# Editing a nanobody against an SH3 domain-containing protein

The target, from an SH3 domain-containing protein: MSKYRVIKSSKTDSDNPIVLHKGDKVICIEESSVDGDWAGWIYCKSENNEGWVPKQILNRNDDIGTVLEDYDAREFDIEVDEIIIMNKILNGWIWGTKQYDPLTKGWAPLNHLEEV

The starting nanobody: AVQLQASGGGFVQPGGSLRLSCAASGFTFDIYGFGWFRQAPGKEREFVSAISWNRGRQYYADSVKGRFTISRDNSKNTVYLQMNSLRAEDTATYYCARFPGPRIGLITEPSGYDVWGQGTQVTVSS

Computed backbone of the complex, before any changes:
């Protein structure tokens, strides 16, 4: 698996991130910008939560989306020189684990990282 | 059209106060975060303050903590920056910007913002 070194710190907050399961129905409110680095997100409301969701994991019919795979929007804090083990990259973000804390998974911004 | 309009700048003596406003239109206000940045002549744009969409969590640059307060009024589609105890080094053009939600780790970075308003000038001088 690819490894990434943190070159710039970032902090997140505990915003109660949206968590979805395959087959869930959501209401799609607004799509992010259609161009550039901000493309590919839909703001959604579920029964229990709301948040931005990658449009690649939604099958939309009008304003109703069916979730195609499990999704957790949790970000984690990163500090310079930490190593992230990459699982996937989506829309300028990496989902992965910290090398020295492998029980914790989360999103981190790819532009704060360099591949090693 | 997606627009942000910053206003409320002016001339003020050191120790004075100003309140900046950022009026938003053309999009669903409640689902975005917002930030204030400033730029003095010959310097790079720097982060001042931000407020998230969810629960309105507030962020401040170290240089303004305790003096500035960011807030939002979703019923008026407006973000505010209350600036107290102003100093000469606060002199700059102040910009508001819209923060798309899935990138909270970028909330202090200009690259995390997708829409920028026109600036409003703040001048702190004796």
């Amino acid at each position: 698996m690819s490894k990434y070194r943190v070159i710039k710190s970032s902090k997140t907050d505990s915003d109660n991130p949206i968590v979805l399961h395959k087959g869930d129905k959501v209401i799609c409110i607004e799509e992010s910008s259609v161009d550039g680095d901000w493309a590919g997100w839909i703001y959604c409301k579920s029964e229990n939560n709301e948040g931005w969701v990658p449009k690649q994991i939604l099958n939309r019919n009008d304003d109703i989306g069916t979730v195609l795979e499990d999704y957790d929007a949790r970000e984690f804090d990163i500090e310079v020189d930490e190593i992230i083990i990459m699982n996937k990259i989506l829309n300028g973000w990496i989902w992965g684990t910290k090398q020295y804390d492998p029980l914790t998974k989360g999103w981190a911004p790819l532009n704060h990282l360099e591949e090693v | 059209a997606v627009q942000l309009q910053a206003s409320g700048g002016g001339f003020v003596q050191p120790g004075g106060s100003l309140r900046l406003s950022c009026a938003a239109s053309g999009f669903t206000f409640d689902i975005y975060g917002f930030g204030w940045f400033r730029q003095a002549p010959g310097k790079e744009r720097e982060f001042v303050s931000a407020i998230s969409w969810n629960r309105g969590r507030q962020y401040y640059a170290d240089s303004v903590k305790g003096r500035f307060t960011i807030s939002r009024d979703n019923s008026k589609n407006t973000v505010y920056l209350q600036m107290n105890s102003l100093r000469a080094e606060d002199t700059a053009t102040y910009y508001c910007a819209r923060f798309p939600g899935p990138r909270i780790g970028l909330i202090t970075e200009p690259s995390g913002y997708d829409v920028w308003g026109q600036g409003t000038q703040v001048t702190v001088s004796s």

Residues are numbered sequentially along each chain, without an antibody numbering scheme. All structures and outcomes were computed, and none was tested experimentally.

The target site combined aromatic residues (Trp38, Trp41, Tyr43, Trp52, Trp93) with acidic ones (Asp13, Glu30, Glu75). Of the nanobody's binding loops, CDR1 lay against Glu30 and Trp52, CDR2 reached Asp13 and Tyr43, and CDR3 spanned the tryptophans and Glu75. Each mutant was made from the best design so far, the incumbent, and compared with it.

## R57Y + G105Q + E109G

Here R57Y + G105Q + E109G was examined, and predicted binding was diminished. In the incumbent, Arg57 in CDR2 and Glu109 in CDR3 formed salt bridges with target Asp13 and Lys8, respectively, while the Gly105 backbone hydrogen-bonded to target Glu75. The mutant could not be placed reliably. Removing the charged partners may have hurt, but no edit could be singled out.

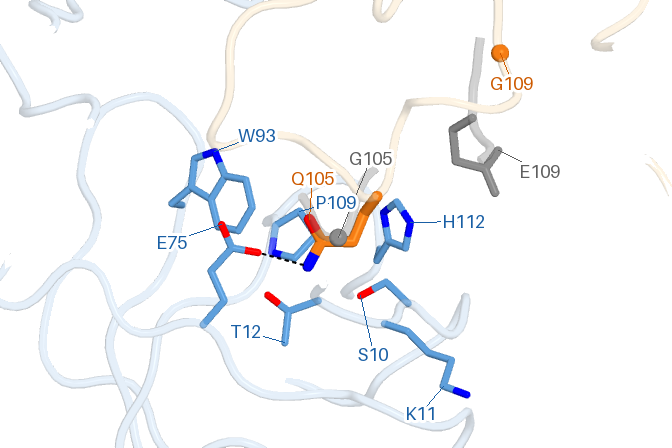
G105Q and E109G near target Glu75, Trp93 and His112, with old side chains gray, new ones orange and target residues blue. These views use one predicted model apiece and draw its polar contacts as dashes; the text follows the consensus of the predictions, so the two can differ.

## R55E + G105E + G112L

R55E + G105E + G112L: a far worse predicted binder. Arg55 in CDR2 had lacked a stable contact, and Gly112 in CDR3 had only grazed target Trp38. No dependable binding geometry emerged. Added negative charge may have been unwelcome at an acidic site, especially at binder position 105, beside target Glu75.

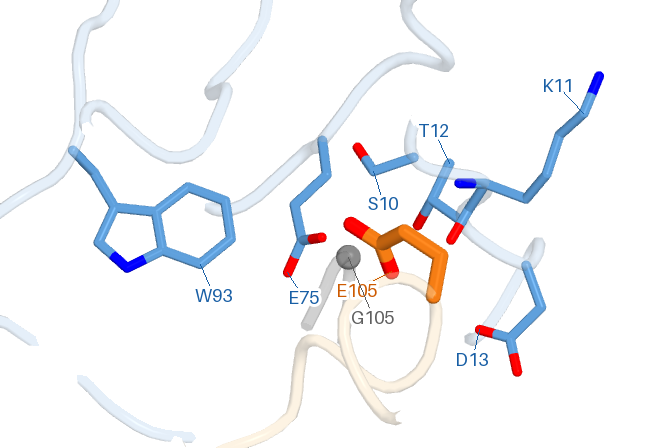
G105E, overlaid on the incumbent's pose, near target Asp13, Glu75 and Trp93.

## S52A + L106Y + Y113F

S52A + L106Y + Y113F versus the incumbent was a tie in predicted binding. In CDR3, Leu106 had rested on target Trp38, Trp93 and Pro109, whereas tyrosine met Trp38 and Asn111, perhaps an even trade. Binder position 52 lost a marginal contact with target Asp13, and position 113 still brushed target Trp38. The edits were not kept.

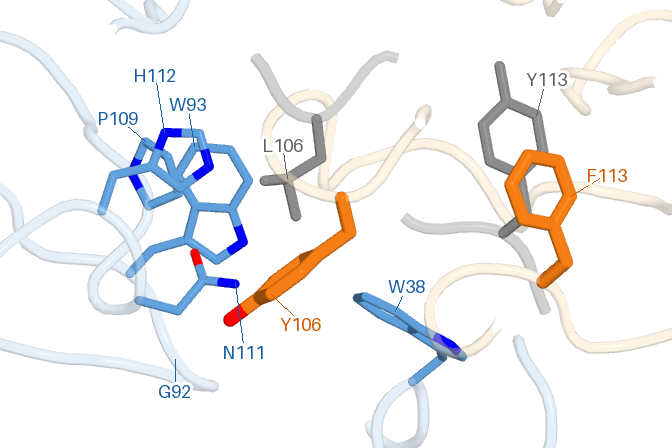
L106Y and Y113F near target Trp38, Trp93, Pro109 and Asn111.

## G105K

Here G105K lowered predicted binding. Glycine had bonded to target Glu75 through its backbone, but the lysine mutant had no trustworthy placement, so contacts could not explain the loss. A nearby acid was evidently not enough to make a positive charge useful.

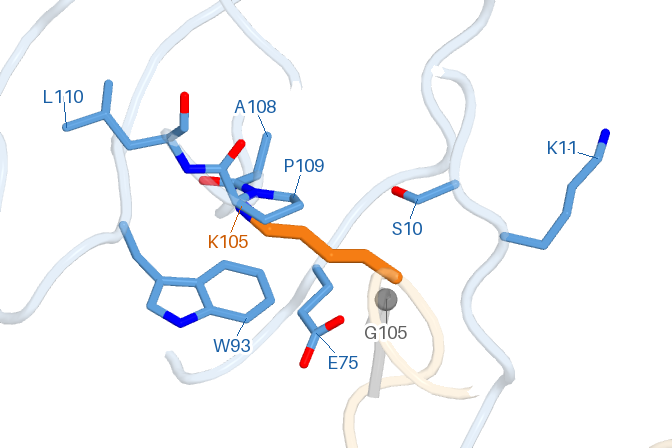
G105K, overlaid on the incumbent's pose, near target Glu75, Trp93 and Pro109.

## P102V + R103F + G105L

Against the incumbent, P102V + R103F + G105L won by a wide margin on predicted affinity. All three edits lay in CDR3. Val102 kept proline's contacts with target Trp41 and Trp52 and added Trp38. Arg103 had touched target Trp38 and Trp93 and bonded to the Asn91 backbone; phenylalanine instead settled among Trp41, Ala73, Glu75, Trp93 and Trp107.

Leu105 retained the backbone bond to target Glu75, added one to Ser10, and packed against Ser10 through Thr12, Glu75, Trp93 and Pro109. Elsewhere, binder Arg57 gained a salt bridge with target Asp15. Burying more nonpolar surface plausibly drove the gain, though the credit belonged to the set. This mutant became the incumbent.

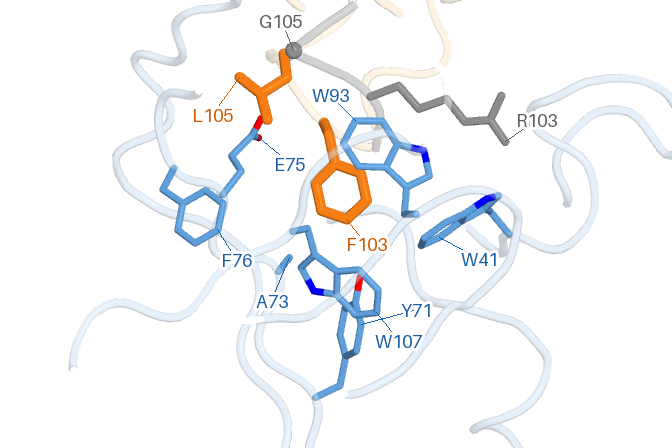
G105L and R103F near target Trp41, Glu75, Trp93 and Trp107.

## I104T

When I104T was examined, modelled binding was enhanced. In CDR3, Ile104 had leaned on target Thr12 and made a backbone bond to Glu75. Threonine kept that bond and added hydrogen bonds to target Thr12, Glu75 and the Asp13 backbone, while packing against Asp13 and Ser14. Its hydroxyl probably suited this polar patch better than a pure hydrocarbon did. The edit was carried forward.

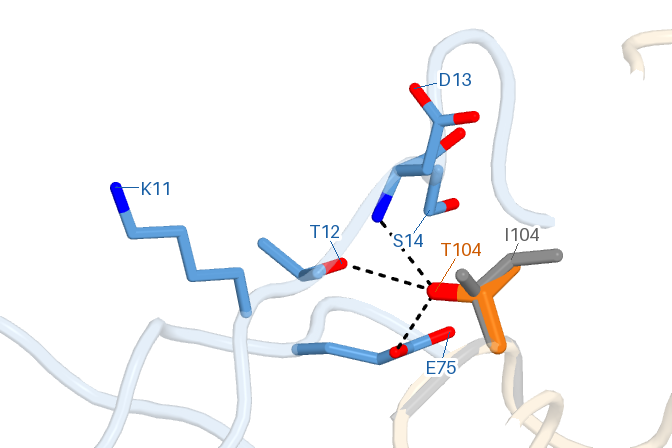
I104T near target Thr12, Asp13, Ser14 and Glu75.

## I31V + W53Y + F99R

I31V + W53Y + F99R: a better predicted binder. In CDR1, Val31 kept isoleucine's packing against target Glu30, Tyr43 and Trp52 and made a backbone bond to Trp52 that the incumbent lacked. In CDR2, Tyr53 reached target Tyr43, which Trp53 had no longer held steadily. Binder position 99 made no lasting contact before or after. Smaller side chains may have let the loops seat better, but the contributions were not separated. All three edits were kept.

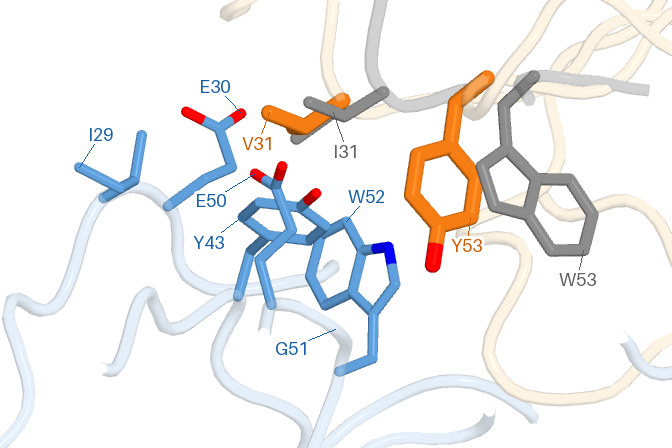
I31V and W53Y near target Glu30, Tyr43 and Trp52.

## F103L

For F103L versus the incumbent, the advantage in computed binding went heavily to the incumbent. Leucine still touched target Glu75, Trp93 and Trp107 but lost Trp41 and Ala73. This tryptophan-lined pocket apparently needed the reach and flat face of a ring as well as hydrophobicity.

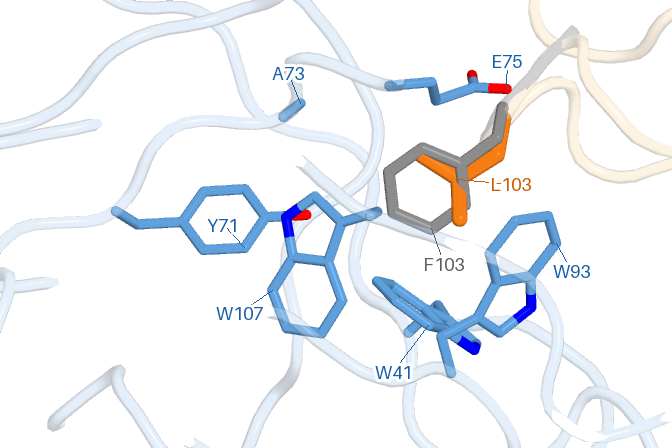
F103L near target Trp41, Ala73, Trp93 and Trp107.

## Y53L

Here Y53L kept predicted binding about steady. Tyrosine had packed against target Tyr43, whereas leucine only skimmed Tyr43 and Trp52, and binder Arg55 lost a salt bridge with target Asp15. These CDR2 contacts therefore seemed to contribute little. The incumbent kept Tyr53.

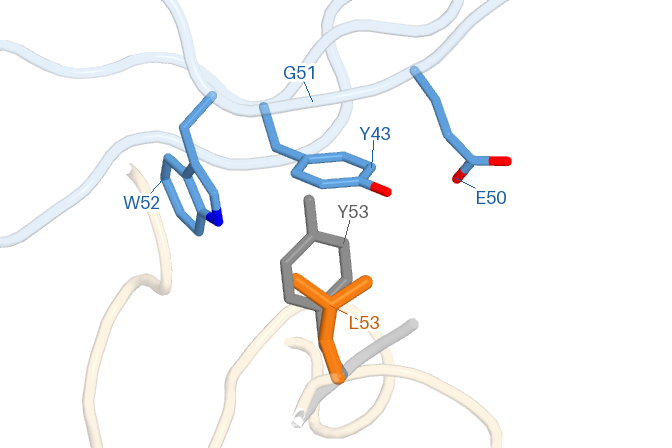
Y53L near target Tyr43 and Trp52.

## Y32R

Against the incumbent, Y32R lost badly on predicted affinity. Tyr32 in CDR1 had hydrogen-bonded to target Glu30 and lain against Glu30 and Trp52. Arginine formed a salt bridge with Glu30, bonded to the target's Glu31 backbone and still touched Trp52. However, binder Val31 lost its bond to Trp52, Pro100 its packing there, and Arg98 its bond to target Ser33. The new charge pair probably could not repay this wider disturbance.

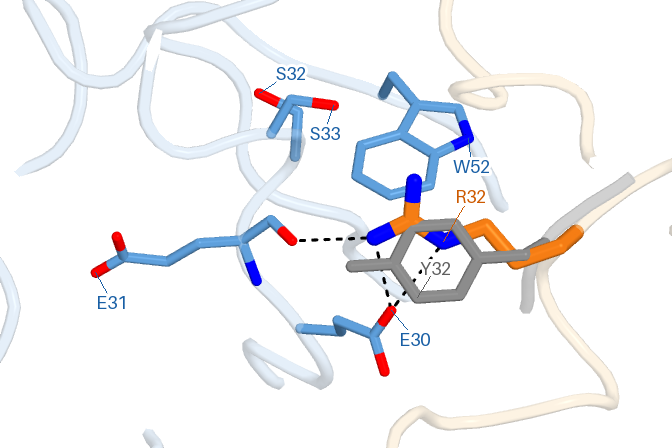
Y32R near target Glu30, Glu31, Ser33 and Trp52.

## L105F + L106I + E109D

Here L105F + L106I + E109D was examined, and expected binding was greatly diminished. Phe105 met target Trp93 and Pro109 but gave up leucine's contacts with Ser10 through Thr12 and Glu75. Ile106 touched target Trp38 in place of Trp93, Pro109 and His112. The shorter Asp109 lost the salt bridge to target Lys8 and the packing against His112. Any of these CDR3 changes could have been responsible.

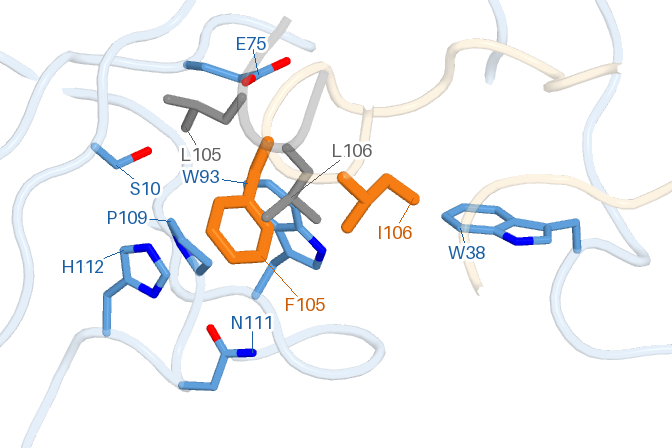
L105F and L106I near target Trp38, Glu75, Trp93 and Pro109.

## V31M + Y32K + E109Q

V31M + Y32K + E109Q: a much worse binder in the prediction. The edits altered two residues facing target Glu30 and Trp52 and removed the charge paired with target Lys8. The resulting complex was too uncertain to interpret, although the outcome echoed the earlier replacement of binder Tyr32.

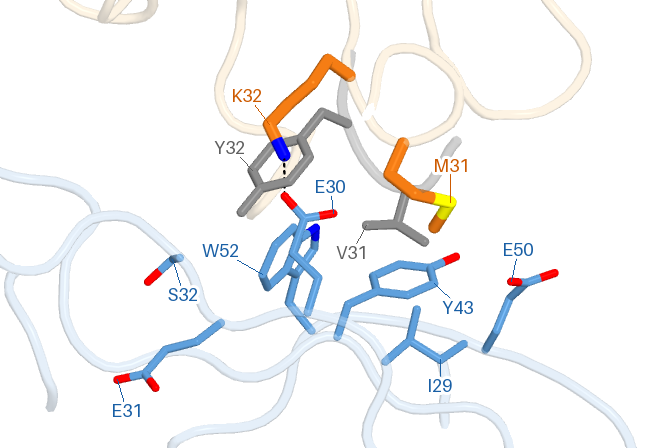
V31M and Y32K near target Glu30, Tyr43 and Trp52.

## V102I

V102I versus the incumbent left the predicted advantage with the incumbent. Both side chains contacted target Trp38, Trp41 and Trp52, so the contacts did not explain the difference. The extra carbon may have crowded the rings.

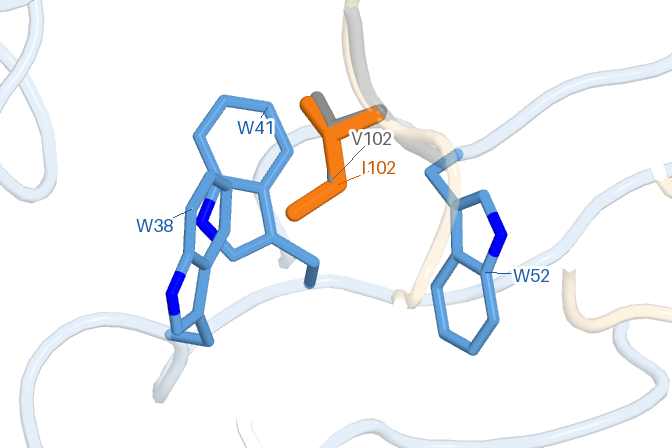
V102I near target Trp38, Trp41 and Trp52.

## L106N

Here L106N sharply lowered modelled binding. Asparagine kept leucine's contact with target Trp93 but lost Pro109 and His112. Binder Phe103 and Leu105 picked up contacts, while Thr104 and Ser111 lost hydrogen bonds to target Ser14 and Trp38, respectively. A polar amide was probably a poor cover for this largely nonpolar surface.

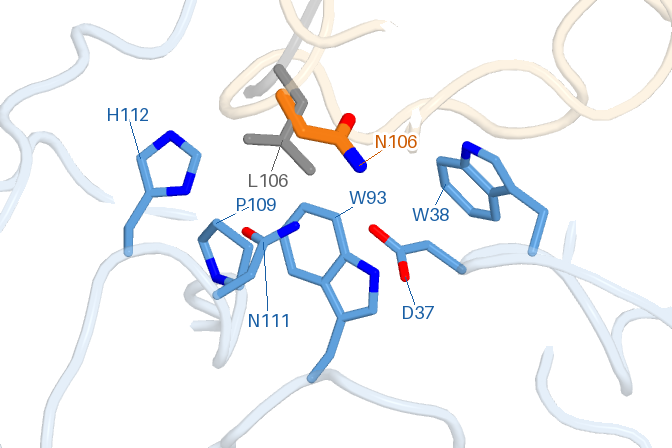
L106N near target Trp93, Pro109 and His112.

## D114F

Against the incumbent, D114F lost heavily on computed affinity. Asp114 in CDR3 had packed against target Trp38 and hydrogen-bonded to Ser33; phenylalanine kept only the packing. Binder Arg98 also lost its bond to Ser33, and Val31 its bond to target Trp52. The aspartate may have supported a polar network that a ring could not.

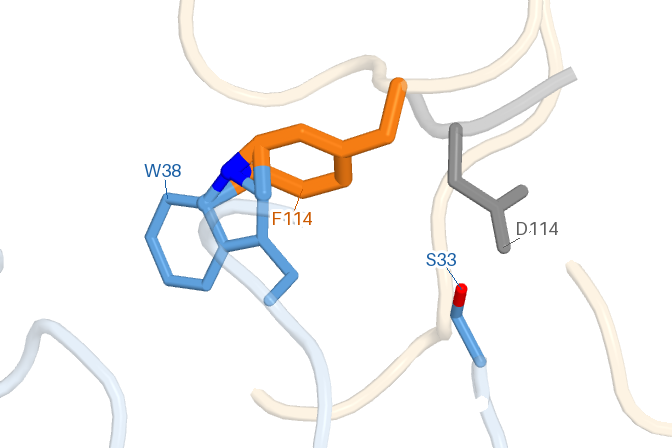
D114F near target Ser33 and Trp38.

## The final design and the target's preferences

The best design carried I31V + W53Y + F99R + P102V + R103F + I104T + G105L. It had a confidently modelled interface and was predicted to bind far better than the start.

Its sequence: AVQLQASGGGFVQPGGSLRLSCAASGFTFDVYGFGWFRQAPGKEREFVSAISYNRGRQYYADSVKGRFTISRDNSKNTVYLQMNSLRAEDTATYYCARRPGVFTLLITEPSGYDVWGQGTQVTVSS

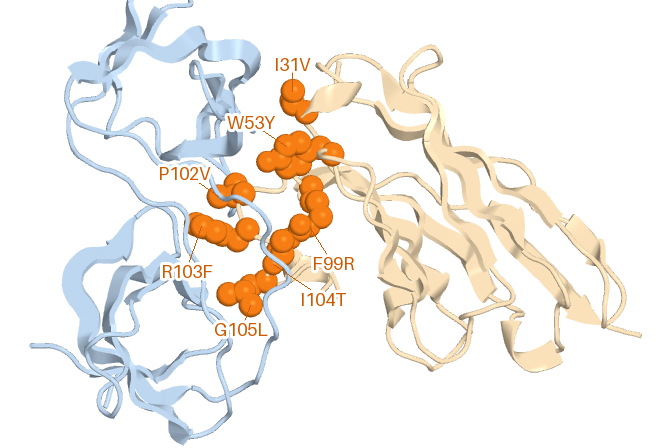
The final complex, with the target pale blue, the binder pale orange and side chains that differ from the start as orange spheres.

The predictions favored a CDR3 with closely fitted nonpolar side chains: compact Val102 against target Trp38, Trp41 and Trp52, aromatic Phe103 among target Trp41, Trp93 and Trp107, and Leu105 and Leu106 around target Trp93. They also favored hydrogen-bonding partners at the edges, with binder Thr104 at target Thr12 and Glu75, Tyr32 at target Glu30, and Asp114 at target Ser33. Binder Glu109 paired with target Lys8 but was never edited alone, and binder position 53 tolerated leucine.

The predictions argued against a basic residue at binder position 32, isoleucine at 102, leucine at 103, long polar or charged side chains at 105, asparagine at 106 and phenylalanine at 114. Despite the site's acidic residues, they favored close fit and well-placed hydrogen bonds over new positive charges beside those acids.